Interviewer: The target is a DUF3389 domain-containing protein from Shewanella: MVIEFSQGKIILTPFEVQVRLSTSGTTMYAMVEDIKFVDQALIINADAGAVRWSLRLDTLEQLNSIREELGIG

The starting design is an 82-residue minibinder: EEFVENEELRKILIPILKELLKKINGPNVNITVDPEKAEFGLSYYYDYDEEEGRYVIRFKLRVRRKGRLTYVEILFKIYLDN

Structure prediction before any mutation:
């Protein structure tokens, strides 16, 4: 599944998230086990200890679509 | 992609990563790396930048935690002047 948003694209499978930022060409990748959501801020977080990233989405609908695809409650 | 096991190259890449993160990080994106625990992967190739009329090395820097698949991958370039 591909979600387009203001800063690039989010490519989803049932087990992983890949974010491609259009401005910098940076890729941020995470397995579902490292993902958490902050609904009020529209943020998706990936935390693997030594490497962590966060991304603000445009809408709650985008965040919920990602949550559903990854099976995270 | 090539894992960076050379400590001298790793020491050079750490300040480069910090500068790249300053340009990328902002109100919508935040990337944090512990350089002592992170594993670095680096690949590069030589190219000619037609728009600038300059030779260039294009780099792809991947940063991850050993034993995890979560990573960040950053593109940067260095022009070969002279």
């Amino acid at each position: 599944m591909v979600i387009e948003f203001s800063q690039g694209k989010i490519i989803l499978t049932p087990f992983e998230v890949q974010v491609r930022l259009s401005t910098s060409g940076t890729t941020m990748y995470a397995m579902v086990e490292d993902i958490k959501f902050v609904d009020q801020a529209l943020i998706i977080n990936a935390d693997a200890g030594a490497v962590r990233w966060s991304l603000r989405l445009d809408t709650l609908e985008q965040l919920n679509s990602i949550r559903e695809e990854l099976g995270i409650g | 992609e090539e894992f960076v096991e050379n400590e001298e190259l790793r020491k050079i890449l750490i300040p480069i990563l910090k500068e790249l993160l300053k340009k990328i990080n902002g109100p919508n994106v935040n990337i944090t790396v512990d350089p002592e625990k992170a594993e670095f992967g680096l690949s590069y190739y030589y190219d000619y930048d037609e728009e600038e009329g300059r030779y260039v090395i294009r780099f792809k820097l991947r940063v991850r935690r050993k034993g995890r698949l979560t990573y960040v991958e950053i593109l940067f370039k260095i022009y070969l002047d002279n």

Where do they meet?

Designer: Mainly along exposed target strands. The binder's first strand region pairs with the backbone from Ala50 to Arg56, and its fourth strand with Thr27 and Tyr29. Binder Val29 and Ile31 rest against target Met28, while binder Arg68 and Thr70 reach target Asp34. Nothing here has been made or tested, so the structures and binding effects are all predictions.

Interviewer: What does the first round, p.Asn30Val/p.Arg65Glu/p.Leu69Arg/p.Leu75Pro, do?

Designer: It gives a predicted gain and becomes the running best. Arg65 lay against target Ala48 and Ala50; Glu65 keeps the Ala50 contact and hydrogen-bonds to its backbone. Val30 retains the backbone pairing with target Ser54, and valine generally suits strands. Arg69 and Pro75 still touch target Met31 and Gly25, respectively. Binder Val63 and Val72 now pack against target Val51. The added bond and nonpolar packing may explain the gain, but no single replacement can be credited.

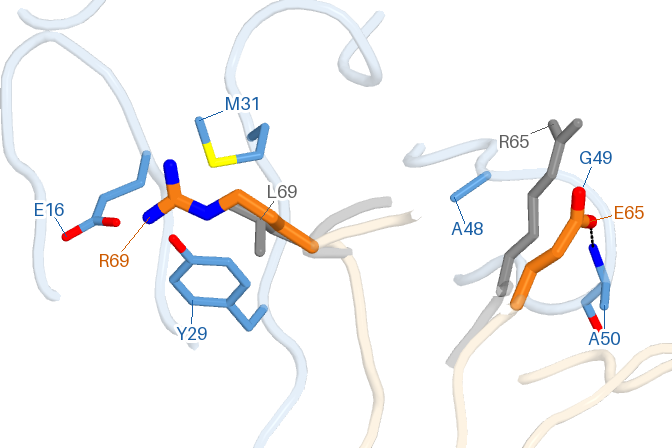
p.Arg65Glu/p.Leu69Arg near target Met31 and Ala50, with old side chains gray, new ones orange and target residues blue. Throughout, dashed lines are the polar contacts of just the one model drawn; the text follows the consensus of the predictions, so the two can differ.

Interviewer: And p.Ile14Val/p.Pro27Glu?

Designer: Predicted binding is about the same, so the running best stays. Position 14, in the first helix, makes no lasting target contact with either residue. Loop residue Pro27 only grazed target Arg56, whereas Glu27 forms a salt bridge with it. An exposed charge pair may barely repay the water it displaces.

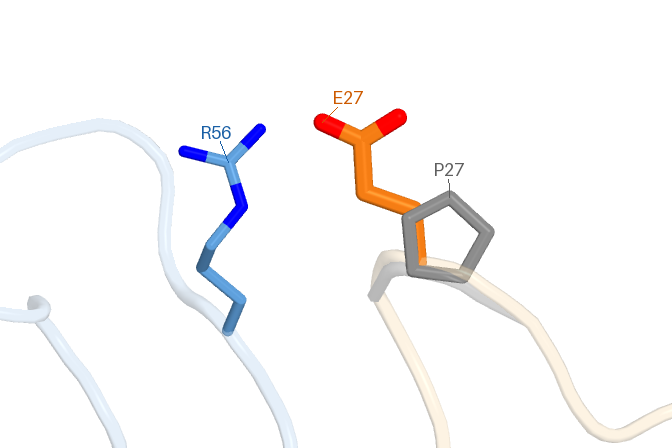
p.Pro27Glu beside target Arg56.

Interviewer: What about p.Lys11Arg/p.Pro27Glu?

Designer: No real change is predicted, and neither is kept. Helix position 11 stays clear of the target, and Glu27 again pairs with target Arg56. With two different companion replacements, that bridge brings no evident benefit.

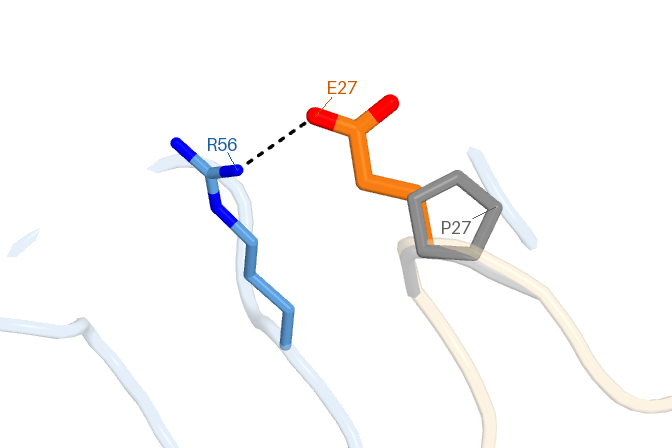
p.Pro27Glu with target Arg56.

Interviewer: How does p.Ala38Lys/p.Arg64Asn fare?

Designer: It is expected to hurt. Loop residue Ala38 and strand residue Arg64 brushed target Ala50 and Val51, respectively; their replacements hold no steady contact. Binder Lys37 and Glu39 move onto the target's Gly49–Ala50 loop, but Glu65 loses its hydrogen bond, binder Asp34 its packing on Ala50, and Ile24 its contact with target Thr26. This suggests that peripheral residues help position the ones that bind.

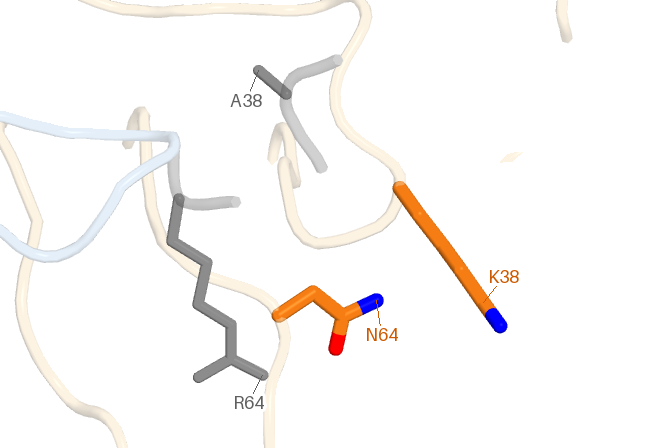
p.Ala38Lys/p.Arg64Asn, with the old binder laid onto the new pose and no target residue near enough to draw.

Interviewer: What comes of p.Lys23Glu/p.Lys60Arg?

Designer: The prediction is essentially unchanged. Neither helix position 23 nor strand position 60 engages the target before or after, which may be why even a charge reversal is tolerated. Both lysines stay.

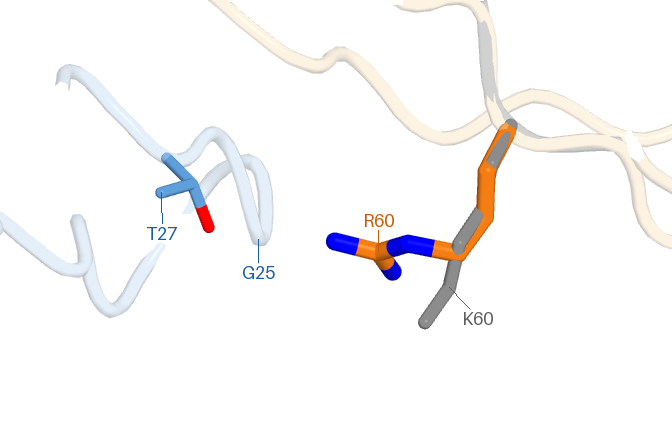
p.Lys60Arg near target Gly25 and Thr27.

Interviewer: And p.Val33Ile/p.Arg69Gln?

Designer: This pair is predicted to be neutral and is not carried forward. In the first strand, the longer Ile33 packs against target Val51, which valine only skimmed. Gln69 lies against target Met31 as arginine did, suggesting that this contact needs no positive charge.

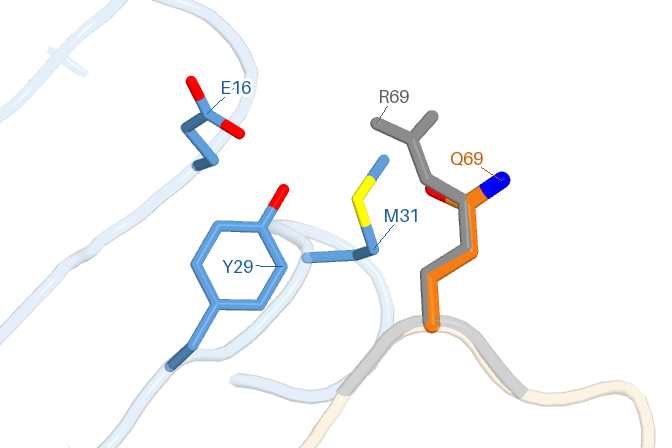
p.Arg69Gln beside target Glu16, Tyr29 and Met31.

Interviewer: What happens with p.Asn28Ser/p.Glu65Lys?

Designer: A predicted loss. The shorter Ser28 keeps the loop's backbone bond to target Arg56 but no longer packs against Gln7. Lys65 still touches target Ala50, without glutamate's hydrogen bond, and binder Val72 leaves target Val51. Lysine cannot accept a bond from a backbone NH, though either replacement could be responsible.

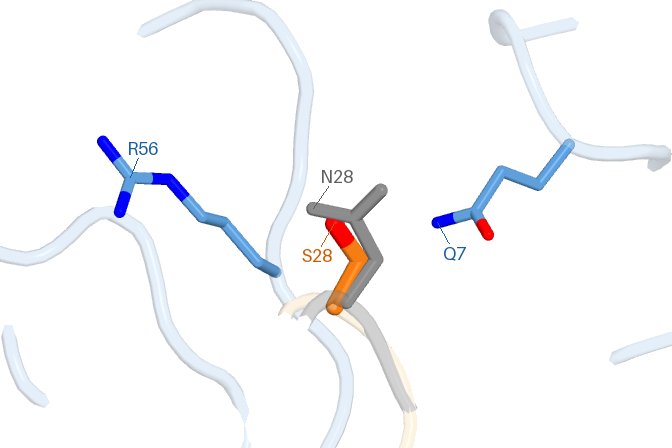
p.Asn28Ser beside target Gln7 and Arg56.

Interviewer: What about p.Glu2Thr/p.Phe3Ile?

Designer: These are expected to help, and they join the running best. Both sit in the N-terminal loop, with no steady target contact before or after. The contacts don't explain the gain; an effect on the binder's own fold is only a guess.

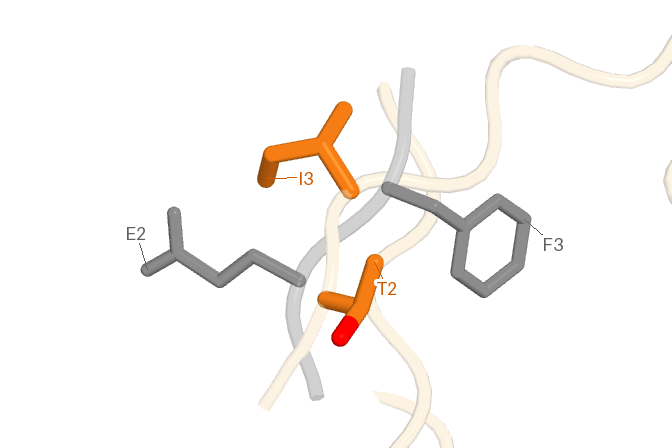
p.Glu2Thr/p.Phe3Ile, with no target residue close enough to draw.

Interviewer: How about p.Val30Ile/p.Arg64Phe/p.Arg69Tyr/p.Pro75Gly?

Designer: Together they bring a predicted loss. Ile30, Phe64 and Tyr69 meet target Ser54, Val51 and Met31 much as their predecessors did. Gly75 has the backbone NH that proline lacks, and trades packing on target Gly25 for a backbone hydrogen bond. Binder Glu73 also gains a bond to target Tyr29. However, Val63 and Val72 both come off target Val51, and Asn28 stops packing against target Arg56. That lost packing may outweigh the new bonds.

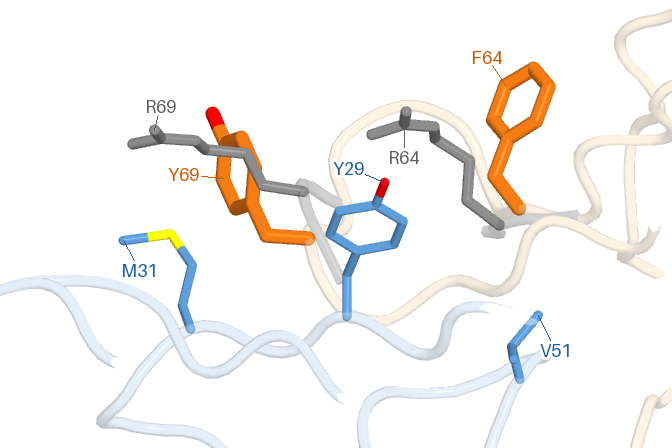
p.Arg64Phe/p.Arg69Tyr near target Tyr29, Met31 and Val51.

Interviewer: And p.Asn28Asp/p.Val63Ile/p.Glu65Val/p.Tyr71Met?

Designer: The set is expected to hurt. Asp28 keeps its contacts with target Gln7 and Arg56, Ile63 with Val51, and Met71 with Tyr29. Val65 spreads over target Ala48, Ala50 and Val51, but its side chain cannot hydrogen-bond. Binder Arg69 gains a salt bridge to target Glu16, while Val72 loses both target Val51 and Trp53. Extra bulk around Val51 may displace Val72.

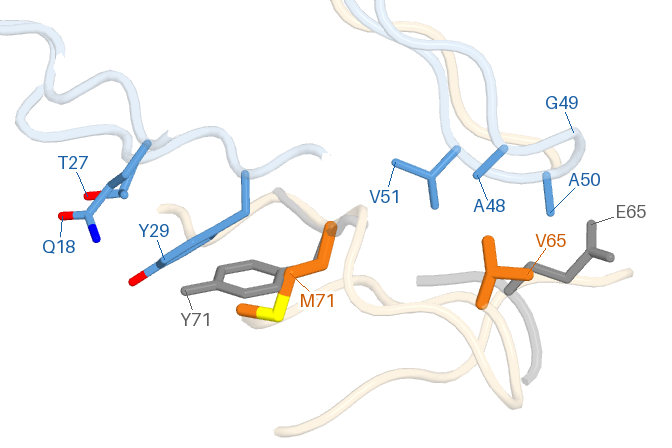
p.Glu65Val/p.Tyr71Met near target Tyr29, Ala48, Ala50 and Val51.

Interviewer: What does p.Asn28Thr/p.Glu65Thr do?

Designer: The result is a predicted loss. Thr28 preserves asparagine's contacts. Thr65 hydrogen-bonds to the backbone of target Ala48 and Val51 instead of Ala50. Meanwhile binder Thr70 loses its bond to the target Met31 backbone, and Val72 leaves target Val51. Hydrogen bonding at 65 apparently isn't enough; the geometry may matter too.

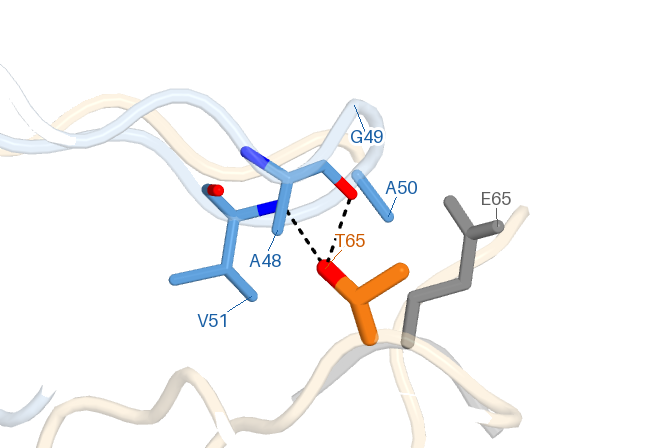
p.Glu65Thr beside target Ala48, Gly49, Ala50 and Val51.

Interviewer: What about p.Pro27Glu/p.Val30Ser/p.Glu65Ile/p.Arg69Lys?

Designer: They are expected to hurt. Glu27 bridges to target Arg56, Ser30 still pairs with Ser54, and Lys69 still touches Met31. Ile65 covers target Ala48 and Ala50 without glutamate's bond. Although binder Arg68 gains a bond to the target Asp47 backbone, Thr70 loses its bond to Met31, and Val63 and Val72 lose Val51. Those losses are a plausible cause, and serine also favors strands less than valine does.

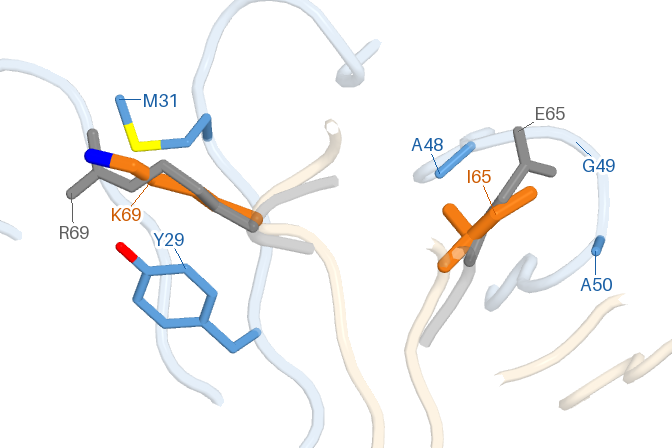
p.Glu65Ile/p.Arg69Lys near target Met31, Ala48 and Ala50.

Interviewer: And p.Ile31Glu/p.Thr32Asp/p.Glu73Pro/p.Ile74Val?

Designer: That is a large predicted loss, with all four in the pairing strands. Glu31 puts a charge against nonpolar target Met28, where isoleucine sat. Pro73 touches target Thr26 through Met28 but, lacking an NH, gives up the backbone pairing with Thr27. Val74 loses a faint contact with target Thr26, binder Ile24 also leaves it, and Pro75 slides onto it from Gly25. Asp32 adds a salt bridge to target Arg52, probably too little to offset a misplaced charge and broken pairing.

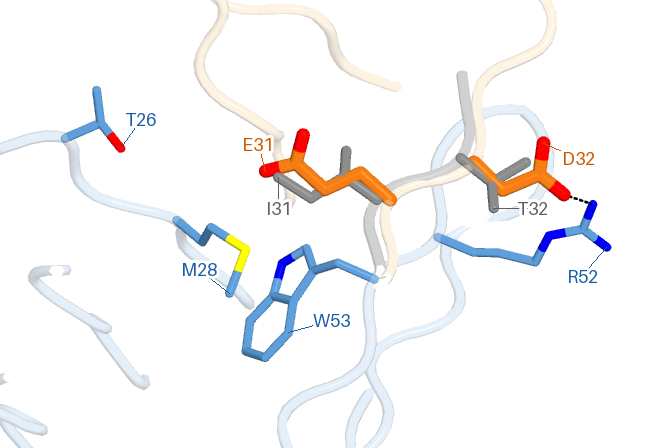
p.Ile31Glu/p.Thr32Asp near target Met28, Arg52 and Trp53.

Interviewer: How does p.Ile24Val/p.Val29Arg compare?

Designer: It is predicted to be roughly level with the running best, which stands. Val24, in the helix, still touches target Thr26. In the strand, Arg29 keeps valine's contact with target Leu21, drops Met28 and hydrogen-bonds to Gln7. Binder Asn28 swaps packing on Gln7 for a backbone-mediated bond. Arginine's long stem may supply some packing while its tip reaches a polar partner.

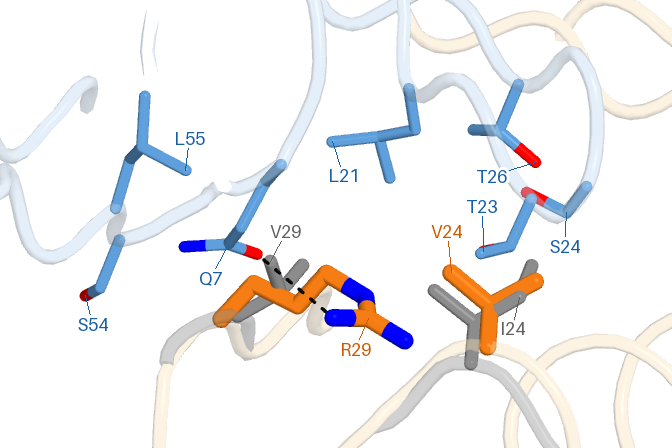
p.Ile24Val/p.Val29Arg near target Gln7, Leu21 and Thr26.

Interviewer: What about p.Asp34Tyr/p.Ile74Thr?

Designer: Neither gain nor loss is predicted, and the pair is set aside. Binder Tyr34 keeps the loop's backbone bond and packing with target Ala50 and adds contact with Arg52. Thr74 packs against and hydrogen-bonds to target Thr26, which isoleucine hardly reached. The contacts don't explain why these additions bring no benefit.

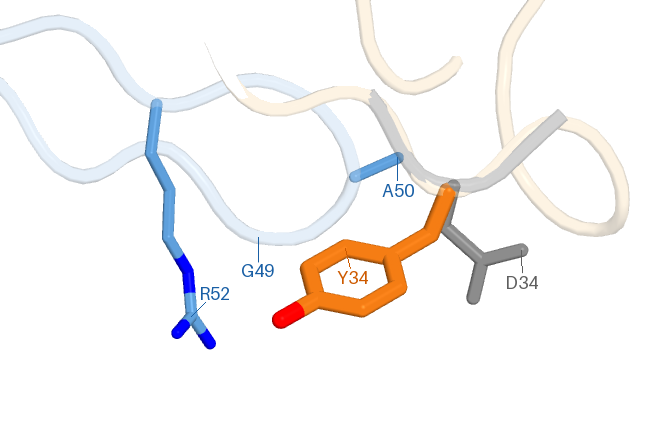
p.Asp34Tyr beside target Gly49, Ala50 and Arg52.

Interviewer: And p.Asn28Leu/p.Asp34Asn/p.Ala38Gln/p.Arg68Ala?

Designer: These loop replacements are expected to hurt badly. Leu28 and Asn34 retain the old contacts, while Gln38 loses a slight touch on target Ala50. Ala68 cannot form arginine's salt bridge to target Asp34 and scarcely reaches Ala48. Thr70's bond to the target Met31 backbone also goes, as does the packing of Val63 and Val72 on target Val51. Arg68 may anchor this region, though it is never replaced alone.

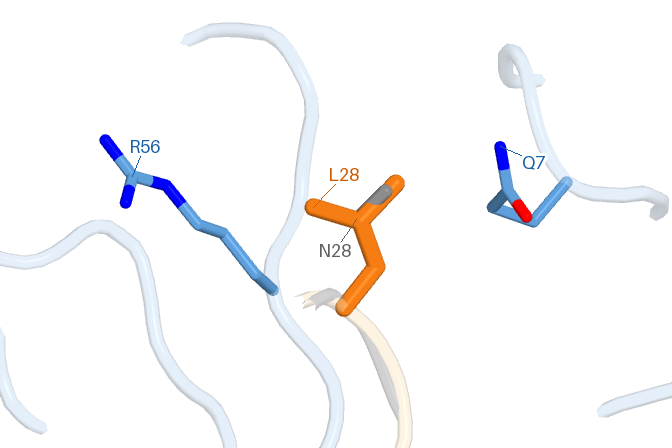
p.Asn28Leu beside target Gln7 and Arg56.

Interviewer: What comes of p.Asn28Glu/p.Thr70Val/p.Tyr71Pro/p.Glu73Asp?

Designer: The predicted loss is large. Val70 resembles threonine in shape and packs along target Tyr29 to Met31, but without a hydroxyl it loses the bonds to the Met31 backbone and target Asp34. Pro71 and Asp73 keep backbone bonds to target Tyr29 and Thr27, though both are poor strand formers. Glu28 stops packing on target Arg56, and Val72 leaves target Trp53. Binder Glu65 and Arg68 add contacts with target Gly49 and Ala48. The missing hydroxyl and a strained strand are plausible causes.

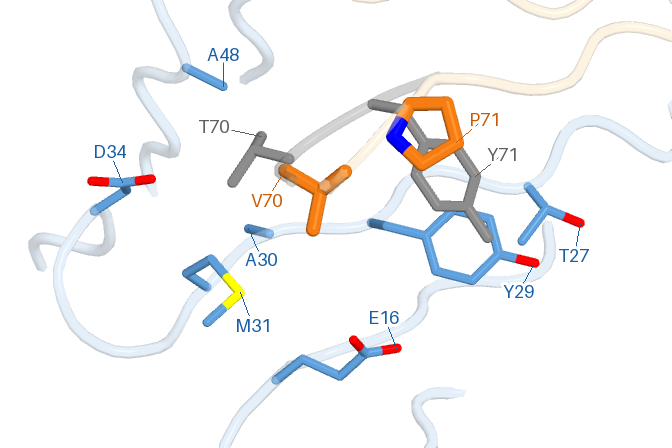
p.Thr70Val/p.Tyr71Pro near target Tyr29, Met31 and Asp34.

Interviewer: And p.Thr32Glu/p.Pro35Val/p.Glu65Leu/p.Arg69Lys?

Designer: This combination is expected to hurt. Glu32 keeps its backbone pairing with target Arg52 and exchanges packing for a salt bridge. Loop position 35 remains out of contact, and Lys69 still meets target Met31. Leu65 touches target Ala50 without the hydrogen bond. Losing that bond may matter, as may losing proline's rigidity.

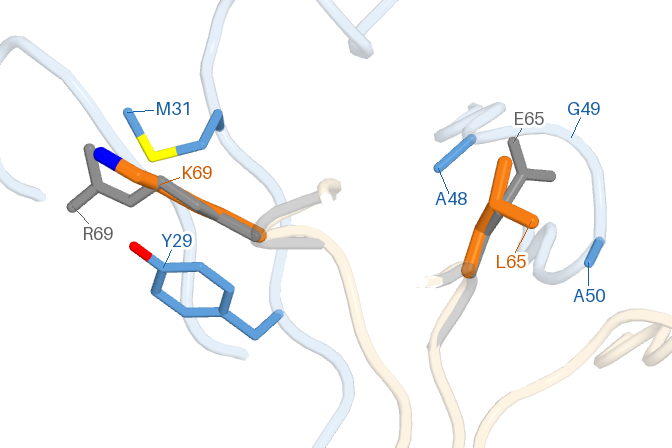
p.Glu65Leu/p.Arg69Lys near target Met31, Ala48 and Ala50.

Interviewer: Which design is best overall?

Designer: The one carrying p.Glu2Thr/p.Phe3Ile/p.Asn30Val/p.Arg65Glu/p.Leu69Arg/p.Leu75Pro, a large predicted gain over the start, with a confidently modelled interface: ETIVENEELRKILIPILKELLKKINGPNVVITVDPEKAEFGLSYYYDYDEEEGRYVIRFKLRVREKGRRTYVEIPFKIYLDN

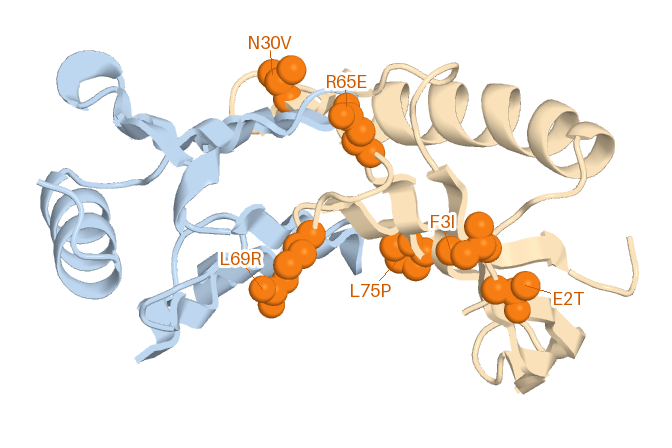
The final complex, with the target pale blue, the binder pale orange and side chains that differ from the start as orange spheres.

Interviewer: What does this target want from a binder?

Designer: The predictions favor backbone pairing on both sides of the site: binder 28, 30, 32 and 34 with target Arg56, Ser54, Arg52 and Ala50, and binder 71 and 73 with target Tyr29 and Thr27. Between them, they favor compact nonpolar side chains: Ile31 on target Met28, Val63 on Val51, and Val72 on Met28, Val51 and Trp53.

In the loops, they favor glutamate at 65 bonding to the target Ala50 backbone, arginine at 68 pairing with target Asp34, and threonine at 70 bonding to that aspartate and the Met31 backbone. Every round replacing Glu65 or Asn28 is a predicted loss, though always with other replacements present. Binder positions 29, 34 and 69 look more tolerant.

They argue against a charge at 31, proline at 71 or 73, and changes that pull Val72 away from its partners. Extra salt bridges to target Arg52 or Arg56 come with no predicted gain, so preserving the pairing and packing comes first.